Mutating a nanobody against a DUF4296 domain-containing protein

The target was a DUF4296 domain-containing protein from Candidatus Uhrbacteria.

Target sequence, possibly a single domain of the protein: MNKLILSLAAVSFLGAGCFSQPSDSITPEPIAAPPQEVPSATVPVMNSAAKTESLNLMLEVGQLLIDASTAGVDATQLSAWEEEGYVGSRAIRDEDYEAAVTAFTGLRAKLVAAIAAAQ

Starting nanobody, numbered sequentially along the chain: QVQLQESGGGLVQAGGSLRLSCAASGNIFGLLPMGWYRQAPGKEREFVAAIFSSGRTDYADSVKGRFTISRDNAKNTVYLQMNSLKPEDTAVYYCASITGEYWGQGTQVTVSS

Computed backbone of the complex, before any changes:
């Protein structure tokens, strides 16, 4: 196993890209979980309850999309539901948390039903 | 377990280009819409770009026309081509699923004037 070199790692790569490494993620194999379970830092309760609900629903829908794909739900249908999930994510981005809750709640119901039907 | 690993960040002068890559250890890119987010010091993380399993893309207004997201499902990799970089693009860039289940560790992009 020539070239492994990790030694390269030794440094090399940290330093290899001359100015391409400031804060590059050359830290060791990070097992660091991502800093947050949702895109923003957390759900501080200084925000509305709708914000918290929308973020939790977003995570549920993401997992349900994976579950539906694994269950063999039709790819064209999954693609349409990806777009519906994106509508909810954009609503969160626009701080329209009520619209996000509405979008994700509707999508969750469709995904749950489709997964059940595919089993 | 799925892990996302970004690479390609670095220091570049304004007007320059960088290409970020995000490789997954599992085959999730055909199953979920993926995207790039960024977080500048002292600011909240913000959306940059998304790509869907259909191949459709969407972008934040601040990067339209300068950044291009793409994916190579055979390599399980998502890319962000960043052109015409500005100092305002300086941030840590994260690859993530749009619905938040998977996040990379981030890669620093610094654009100097």
């Amino acid at each position: 196993m020539n070239k492994l070199i990790l030694s390269l790692a030794a440094v090399s790569f940290l330093g290899a890209g001359c100015f391409s490494q400031p804060s590059d993620s050359i830290t060791p194999e990070p097992i660091a979980a991502p800093p947050q379970e949702v895109p923003s830092a957390t759900v501080p309760v200084m925000n509305s309850a709708a914000k918290t609900e929308s973020l939790n629903l977003m995570l549920e829908v993401g997992q349900l999309l994976i579950d539906a794909s694994t269950a063999g739900v039709d790819a064209t249908q999954l693609s349409a539901w990806e777009e519906e999930g994106y509508v909810g994510s954009r609503a969160i981005r626009d701080e329209d948390y009520e619209a996000a809750v509405t979008a994700f709640t509707g999508l969750r119901a469709k995904l749950v039903a489709a997964i059940a039907a595919a089993q | 377990q799925v892990q996302l690993q970004e690479s390609g960040g670095g220091l570049v002068q304004a007007g320059g280009s960088l290409r970020l890559s995000c490789a997954a250890s599992g085959n999730i890119f055909g199953l979920l819409p993926m995207g790039w987010y960024r977080q500048a010091p002292g600011k909240e993380r913000e959306f940059v770009a998304a790509i869907f399993s259909s191949g459709r893309t969407d972008y934040a207004d601040s990067v339209k026309g300068r950044f291009t997201i793409s994916r190579d499902n055979a390599k399980n990799t998502v890319y962000l081509q960043m052109n015409s970089l500005k100092p305002e693009d300086t941030a840590v860039y994260y690859c993530a699923s749009i619905t938040g289940e998977y996040w990379g560790q981030g890669t620093q992009v610094t654009v100097s004037s």

All structures and changes in binding described here came from computational prediction, and none was measured.

The first mutant carried L31→K in CDR1 and F52→Y in CDR2, and it scored far below the starting design. Binder L31 had rested against target S69, and F52 against target E82, E83 and Y86. The mutant could not be placed reliably on the target. Both mutations made a nonpolar contact residue more polar, and either could have been responsible. The starting sequence remained the working design.

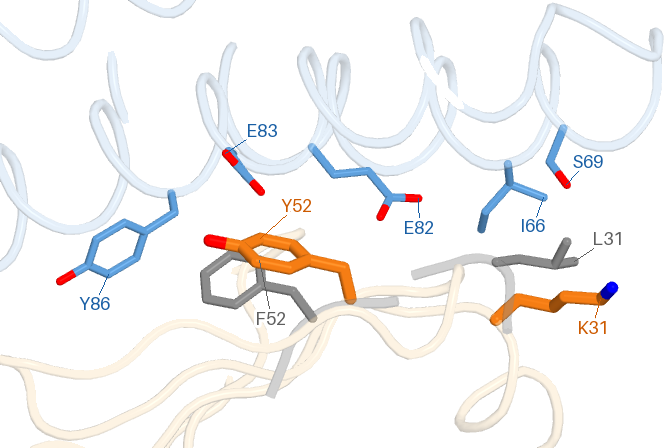
L31→K and F52→Y near target S69, E82, E83 and Y86, with old side chains in gray, new ones in orange and target residues in blue. Throughout, dashed lines are the polar contacts of just the one model drawn; the text goes by what most predictions agree on, which may be fewer bonds.

Pairing S54→L in CDR2 with G100→Y in CDR3 gave a mutant predicted to bind more weakly than the working design. Binder S54 had only grazed target S79, as G100 had target L59. There may have been too little room for one of the larger side chains, but the mutant's position was too uncertain to tell.

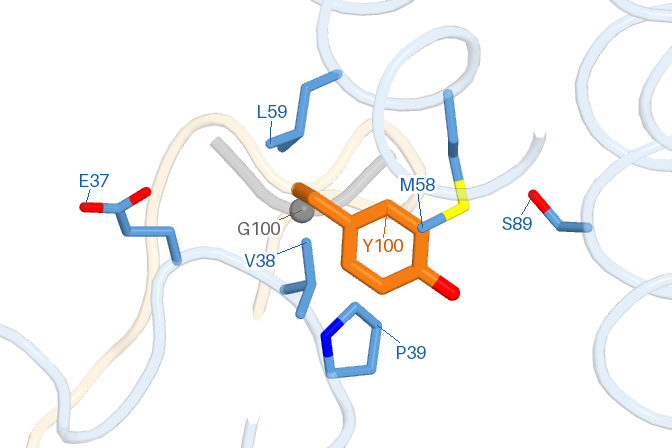
G100→Y near target M58, L59 and S89, with the mutant overlaid on the earlier pose.

With P33→A in CDR1 and F52→Y, the nanobody scored far below the working design. Binder P33 and F52 had both leaned on target E82, and no dependable binding arrangement emerged without them. This second setback involving Y52 cast suspicion on its added hydroxyl, although another mutation had accompanied it each time.

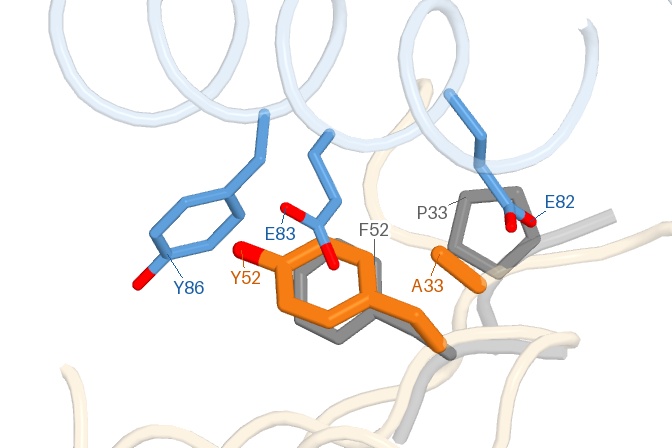
P33→A and F52→Y beside target E82, E83 and Y86.

The single CDR2 mutation S53→N was predicted to weaken binding. Binder S53 had hydrogen-bonded to target E82 through both its backbone and its side chain. Asparagine can also donate hydrogen bonds, so its different reach and shape may have been the difficulty, though its contacts could not be modelled with confidence.

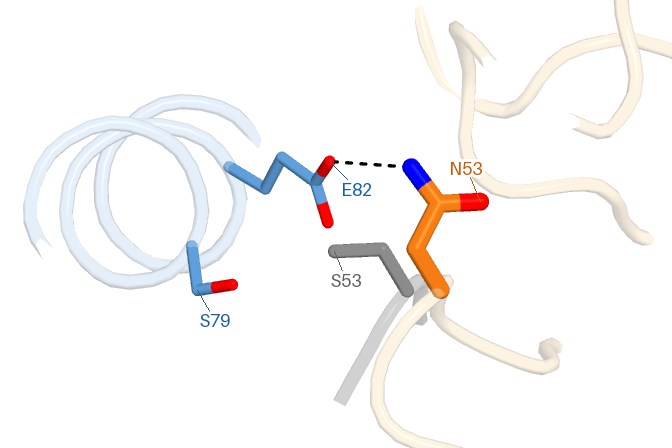
S53→N beside target S79 and E82.

A mutant combining L32→M in CDR1 and F52→H scored far below the working design. Binder L32 had nestled against target L65 and I66, while F52 lay on target E82, E83 and Y86. Methionine is more flexible than leucine, and histidine is smaller and more polar than phenylalanine. Either might have loosened the packing, but there was no trustworthy model of the complex to inspect.

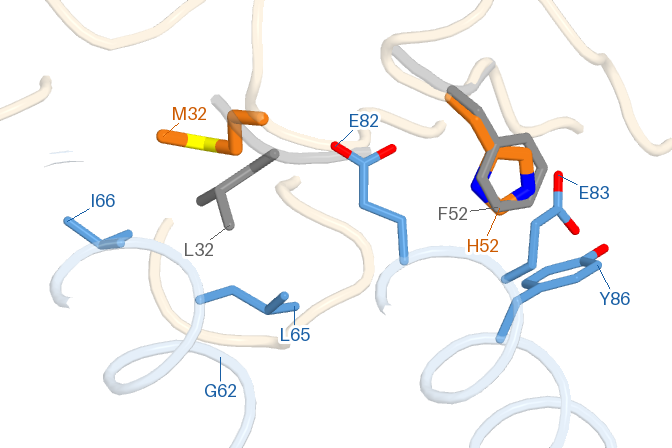
L32→M and F52→H overlaid on the earlier pose, near target L65, I66, E83 and Y86.

R56→K, in CDR2, gave a nanobody predicted to bind more weakly. Binder R56 had formed a salt bridge with target E83, and the lysine mutant found no well-defined placement. Since the positive charge was retained, arginine's longer reach or its broad, hydrogen-bonding guanidinium group probably mattered.

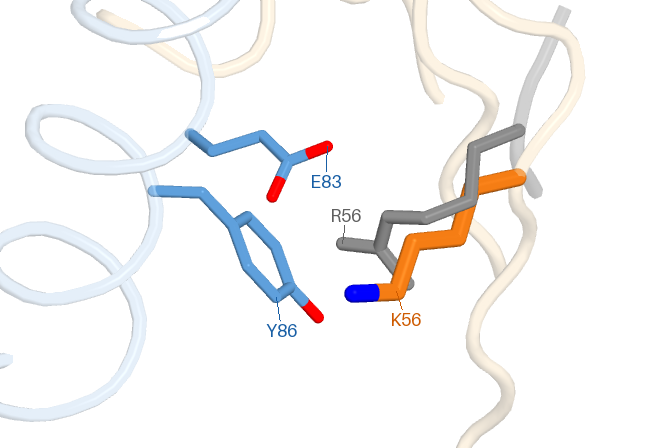
R56→K beside target E83 and Y86.

The CDR3 mutant Y102→L scored below the working design. Leucine touched target I66 as the tyrosine had, but the nanobody shifted, and binder T99 traded its contact with target G62 for one with G85. These small differences did not clearly explain the decline.

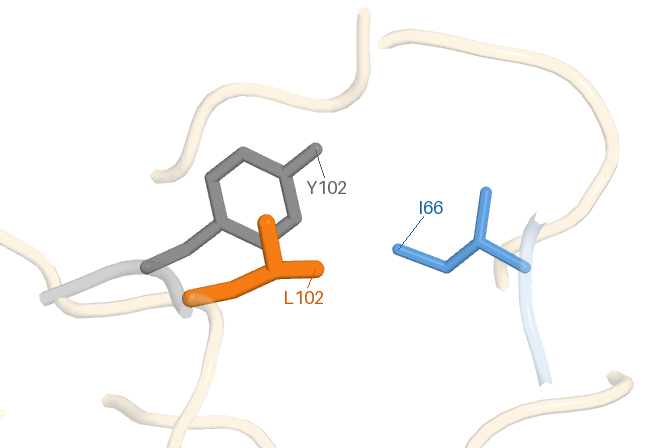
Y102→L beside target I66.

Introducing P33→R with Y102→F left the nanobody predicted to bind far more weakly. Binder P33 had sat against target E82, and Y102 against target I66, but the new contacts could not be established. Although arginine complements a glutamate in charge, it may have been too bulky here, and the loss of the tyrosine hydroxyl could also have contributed.

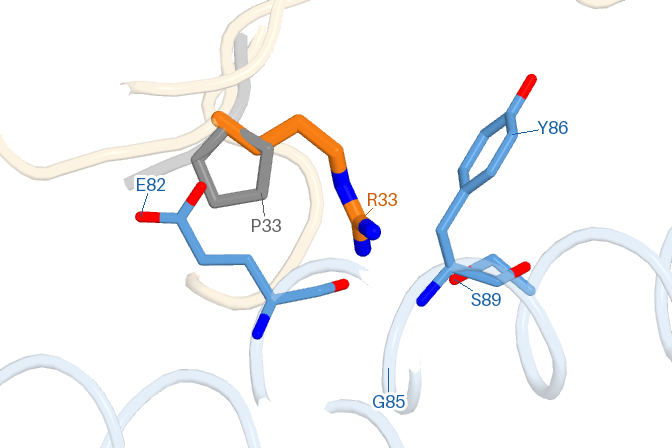
P33→R overlaid on the earlier pose, near target E82, G85, Y86 and S89.

The mutant with S53→P and the CDR3 mutation I98→Q scored below the working design, and its placement was unresolved. Proline has neither a backbone NH nor a hydroxyl, so it could not have reproduced serine's hydrogen bonds to target E82. Glutamine, meanwhile, put a polar group where binder I98 had touched target Y86. Either could explain the result, and the starting sequence was still the working design.

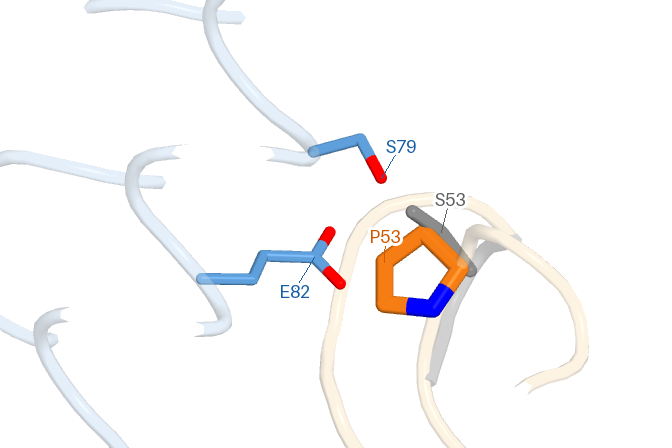
S53→P overlaid on the earlier pose, beside target S79 and E82.

Together, L31→I and S53→R were predicted to tighten binding. In a shifted pose, binder I31 kept the contact with target S69 and added I66, while binder L32 reached target G62. R53 preserved the backbone hydrogen bond to target E82, replaced serine's side-chain bond with a salt bridge, and lay along target L78 and S79. Arginine offers both a long stem for packing and a charged tip, which plausibly suited this spot, but neither mutation was tested alone. The pair was carried forward into the working design.

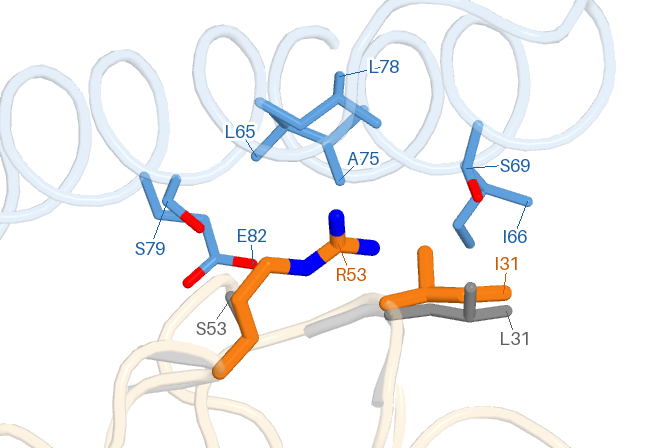
L31→I and S53→R near target I66, S69, L78, S79 and E82, with the old binder overlaid on the new pose.

F52→G, combined with E101→D in CDR3, scored far below this new working design. Binder F52 had covered target E83 and Y86, while E101 had touched target G62 and hydrogen-bonded to the backbone of Q63. Glycine removed the ring entirely, and aspartate may have been too short to keep the bond. Without a reliable model of the mutant complex, both explanations remained tentative.

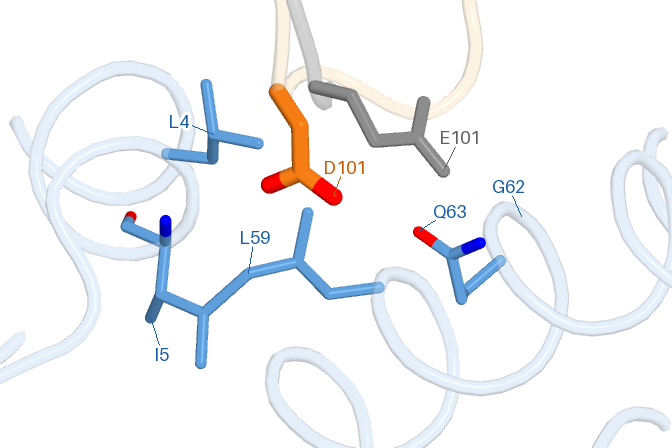
E101→D overlaid on the earlier pose, near target L59, G62 and Q63.

With R53→K alone, the nanobody was predicted to bind more weakly. The pose moved, and lysine kept only the backbone hydrogen bond to target E82, losing the salt bridge and the packing against target L78 and S79. As at binder position 56, a positive charge was apparently not enough to stand in for arginine.

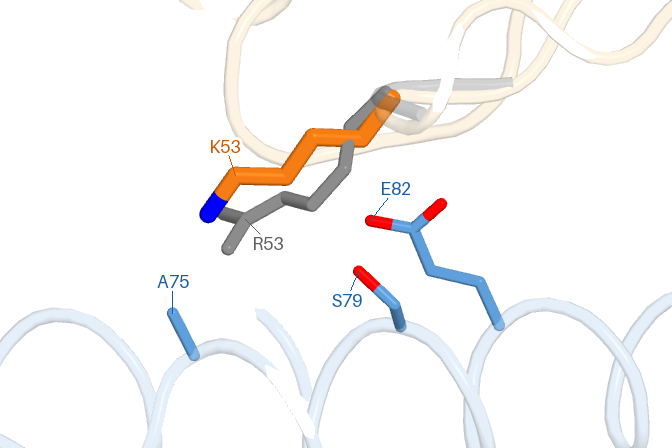
R53→K near target A75, S79 and E82, with the old binder overlaid on the new pose.

The next mutant carried P33→G and E101→Q, and it scored far above the working design. Where proline had simply rested on target E82, binder G33 made a backbone hydrogen bond to it. Binder Q101 gave up the contact with target G62 but bonded to the side chain of Q63 as well as its backbone. As the nanobody resettled, its R53 exchanged the salt bridge for a hydrogen bond to target S79, its I98 moved from target Y86 to E82, and its L32 left target G62. Freeing a backbone NH beside E82 may have helped, as may removing a negative charge near an acidic target. Both mutations joined the working design.

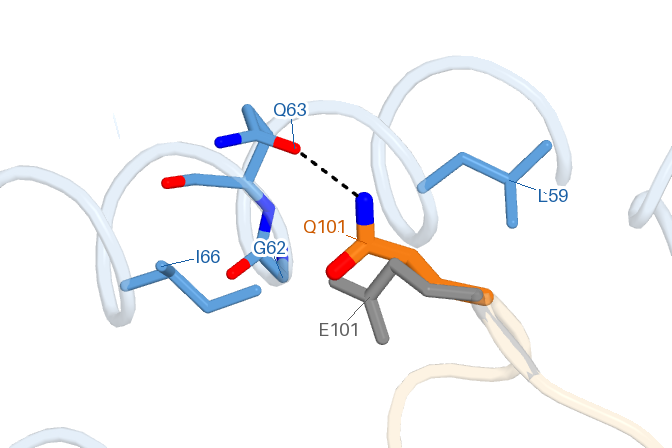
E101→Q near target L59, G62, Q63 and I66, with the old binder overlaid on the new pose.

Weaker binding was predicted for S54→R. Serine had just brushed target S79 and E83, whereas arginine pressed against S79 and the nanobody shifted. Binder I98 lost target E82, and binder Q101 swapped its bond to the target Q63 side chain for one to the G62 backbone. The larger residue seemed to gain a local contact at the expense of the fit elsewhere.

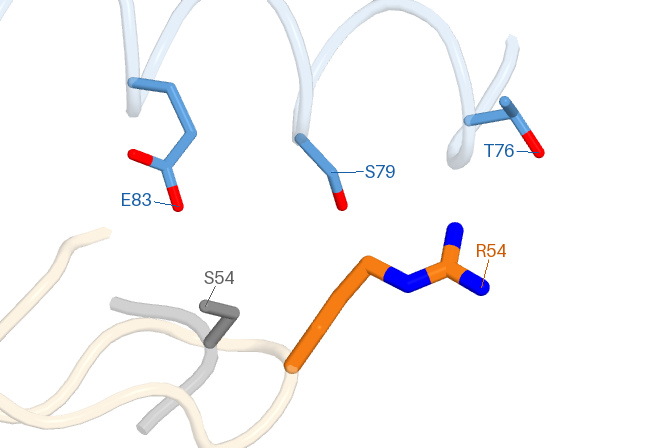
S54→R beside target T76, S79 and E83.

The T99→F mutant, altered in CDR3, was predicted to bind more tightly. Threonine had touched only target G62, but the phenylalanine ring reached target M58, G62, L65, E82, G85, Y86 and F104. Glycines leave hollows on a helix surface, and the ring probably filled a largely nonpolar pocket over G62 and G85. Binder S54 also gained a hydrogen bond to target E83, while Q101 traded its bond to the target Q63 side chain for one to the L59 backbone. F99 was kept in the working design.

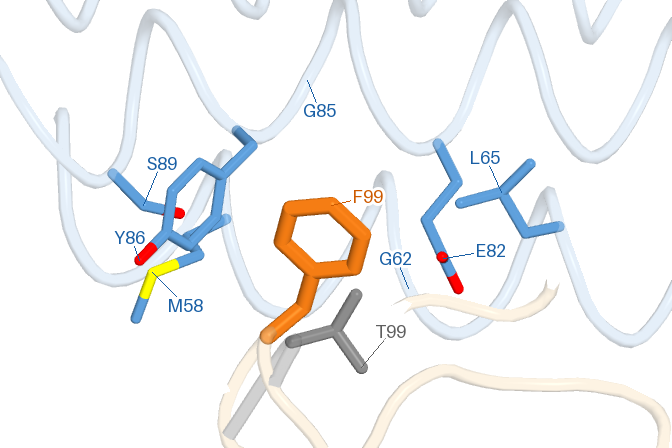
T99→F among target M58, G62, L65, E82, G85 and Y86.

Combining G33→K with R53→V produced a mutant that scored far below the working design. Lysine touched target E82 without glycine's backbone hydrogen bond, and valine held none of arginine's contacts with target L78, S79 and E82. In the altered pose, binder S54, I98 and F99 lost their contacts with target E83, E82 and Y86, respectively. The network around E82 appeared to have come apart, though the blame could not be divided between the mutations.

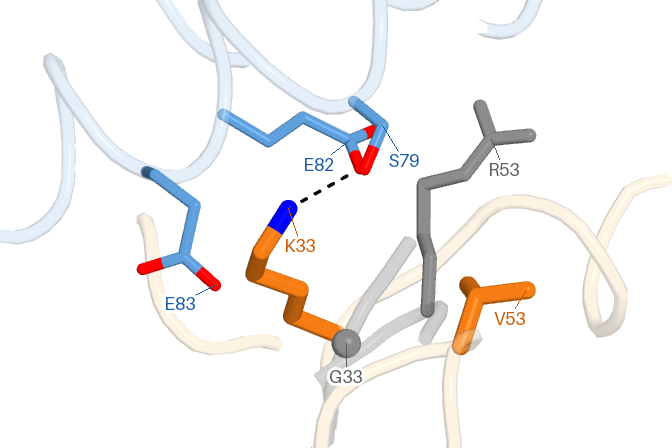
G33→K and R53→V near target S79, E82 and E83, with the old binder overlaid on the new pose.

A nanobody bearing L32→V and F52→Y was predicted to bind more weakly. The shorter valine kept target I66 but no longer reached L65, and tyrosine kept target Y86 while moving from E83 to E82. With the accompanying shift, binder A50 and F99 came away from target Y86, and binder D58 lost a salt bridge to target R90. Every mutant containing Y52 had fared poorly, which suggested that the hydroxyl was unwelcome, though it was never tested alone.

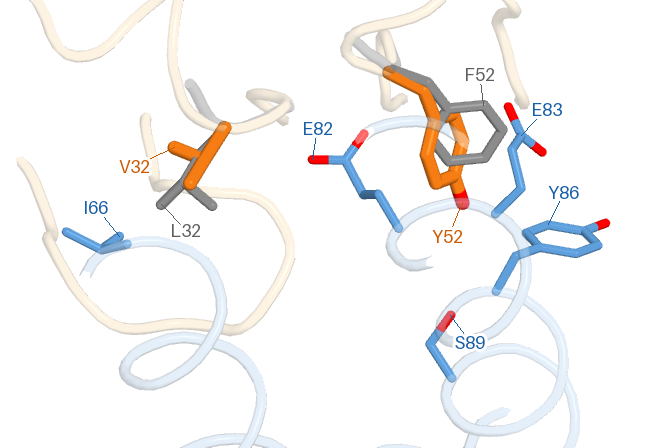
L32→V and F52→Y near target I66, E82, E83 and Y86, with the old binder overlaid on the new pose.

The mutant with F99→T and Q101→R scored far below the working design. Threonine merely skimmed the pocket that the ring had occupied. Binder R101 kept the contact with target G62 and hydrogen-bonded to Q63 instead of the L59 backbone. The pose shifted, bringing binder F52 onto target E82 and I98 onto target Y86, but breaking the bond between binder S54 and target E83. Given the earlier result for T99→F alone, emptying the pocket probably accounted for at least part of the drop.

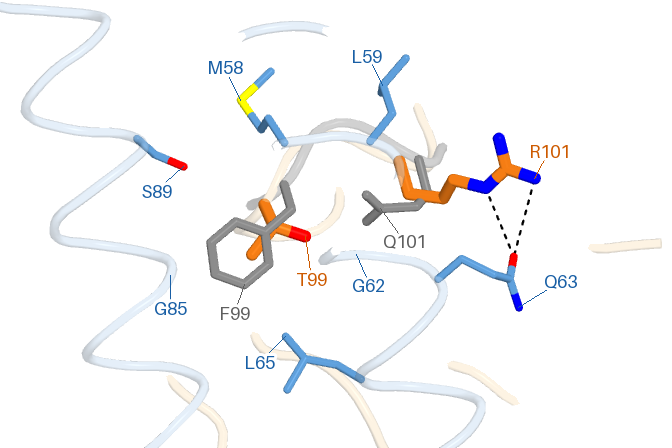
F99→T and Q101→R near target M58, L59, G62, Q63, L65 and G85.

The best design overall carried L31→I, P33→G, S53→R, T99→F and E101→Q. It scored far above the starting nanobody, and its interface was predicted with confidence.

Final nanobody: QVQLQESGGGLVQAGGSLRLSCAASGNIFGILGMGWYRQAPGKEREFVAAIFRSGRTDYADSVKGRFTISRDNAKNTVYLQMNSLKPEDTAVYYCASIFGQYWGQGTQVTVSS

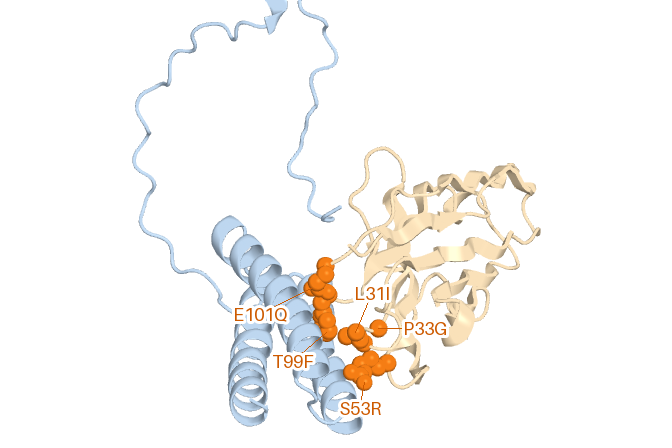
The whole final complex, with the target in pale blue, the binder in pale orange and the side chains that differ from the start as orange spheres.

Taken together, the predictions favored a binder that combined nonpolar packing on the target's helices with polar bonds around target E82 and E83. The packing came from phenylalanine at binder position 99 in the pocket by target G62 and G85, phenylalanine at 52 on target E83 and Y86, and aliphatic side chains at 31 and 32 against target L65 and I66. For the polar bonds, they favored glycine at 33 and arginine at 53, both offering their backbones to target E82, with a small serine at 54 and an arginine at 56 engaging target E83. Neutral glutamine at 101 met the target backbone, and binder D58, which was never mutated, paired with target R90 and R93.

The predictions most directly disfavored lysine in place of the arginine at binder position 53 or 56, asparagine at 53, arginine at 54, a small threonine at 99 and leucine at 102. They also argued against replacing binder F52 or L32, or putting a long, charged side chain at 33, although that evidence came only from paired mutations.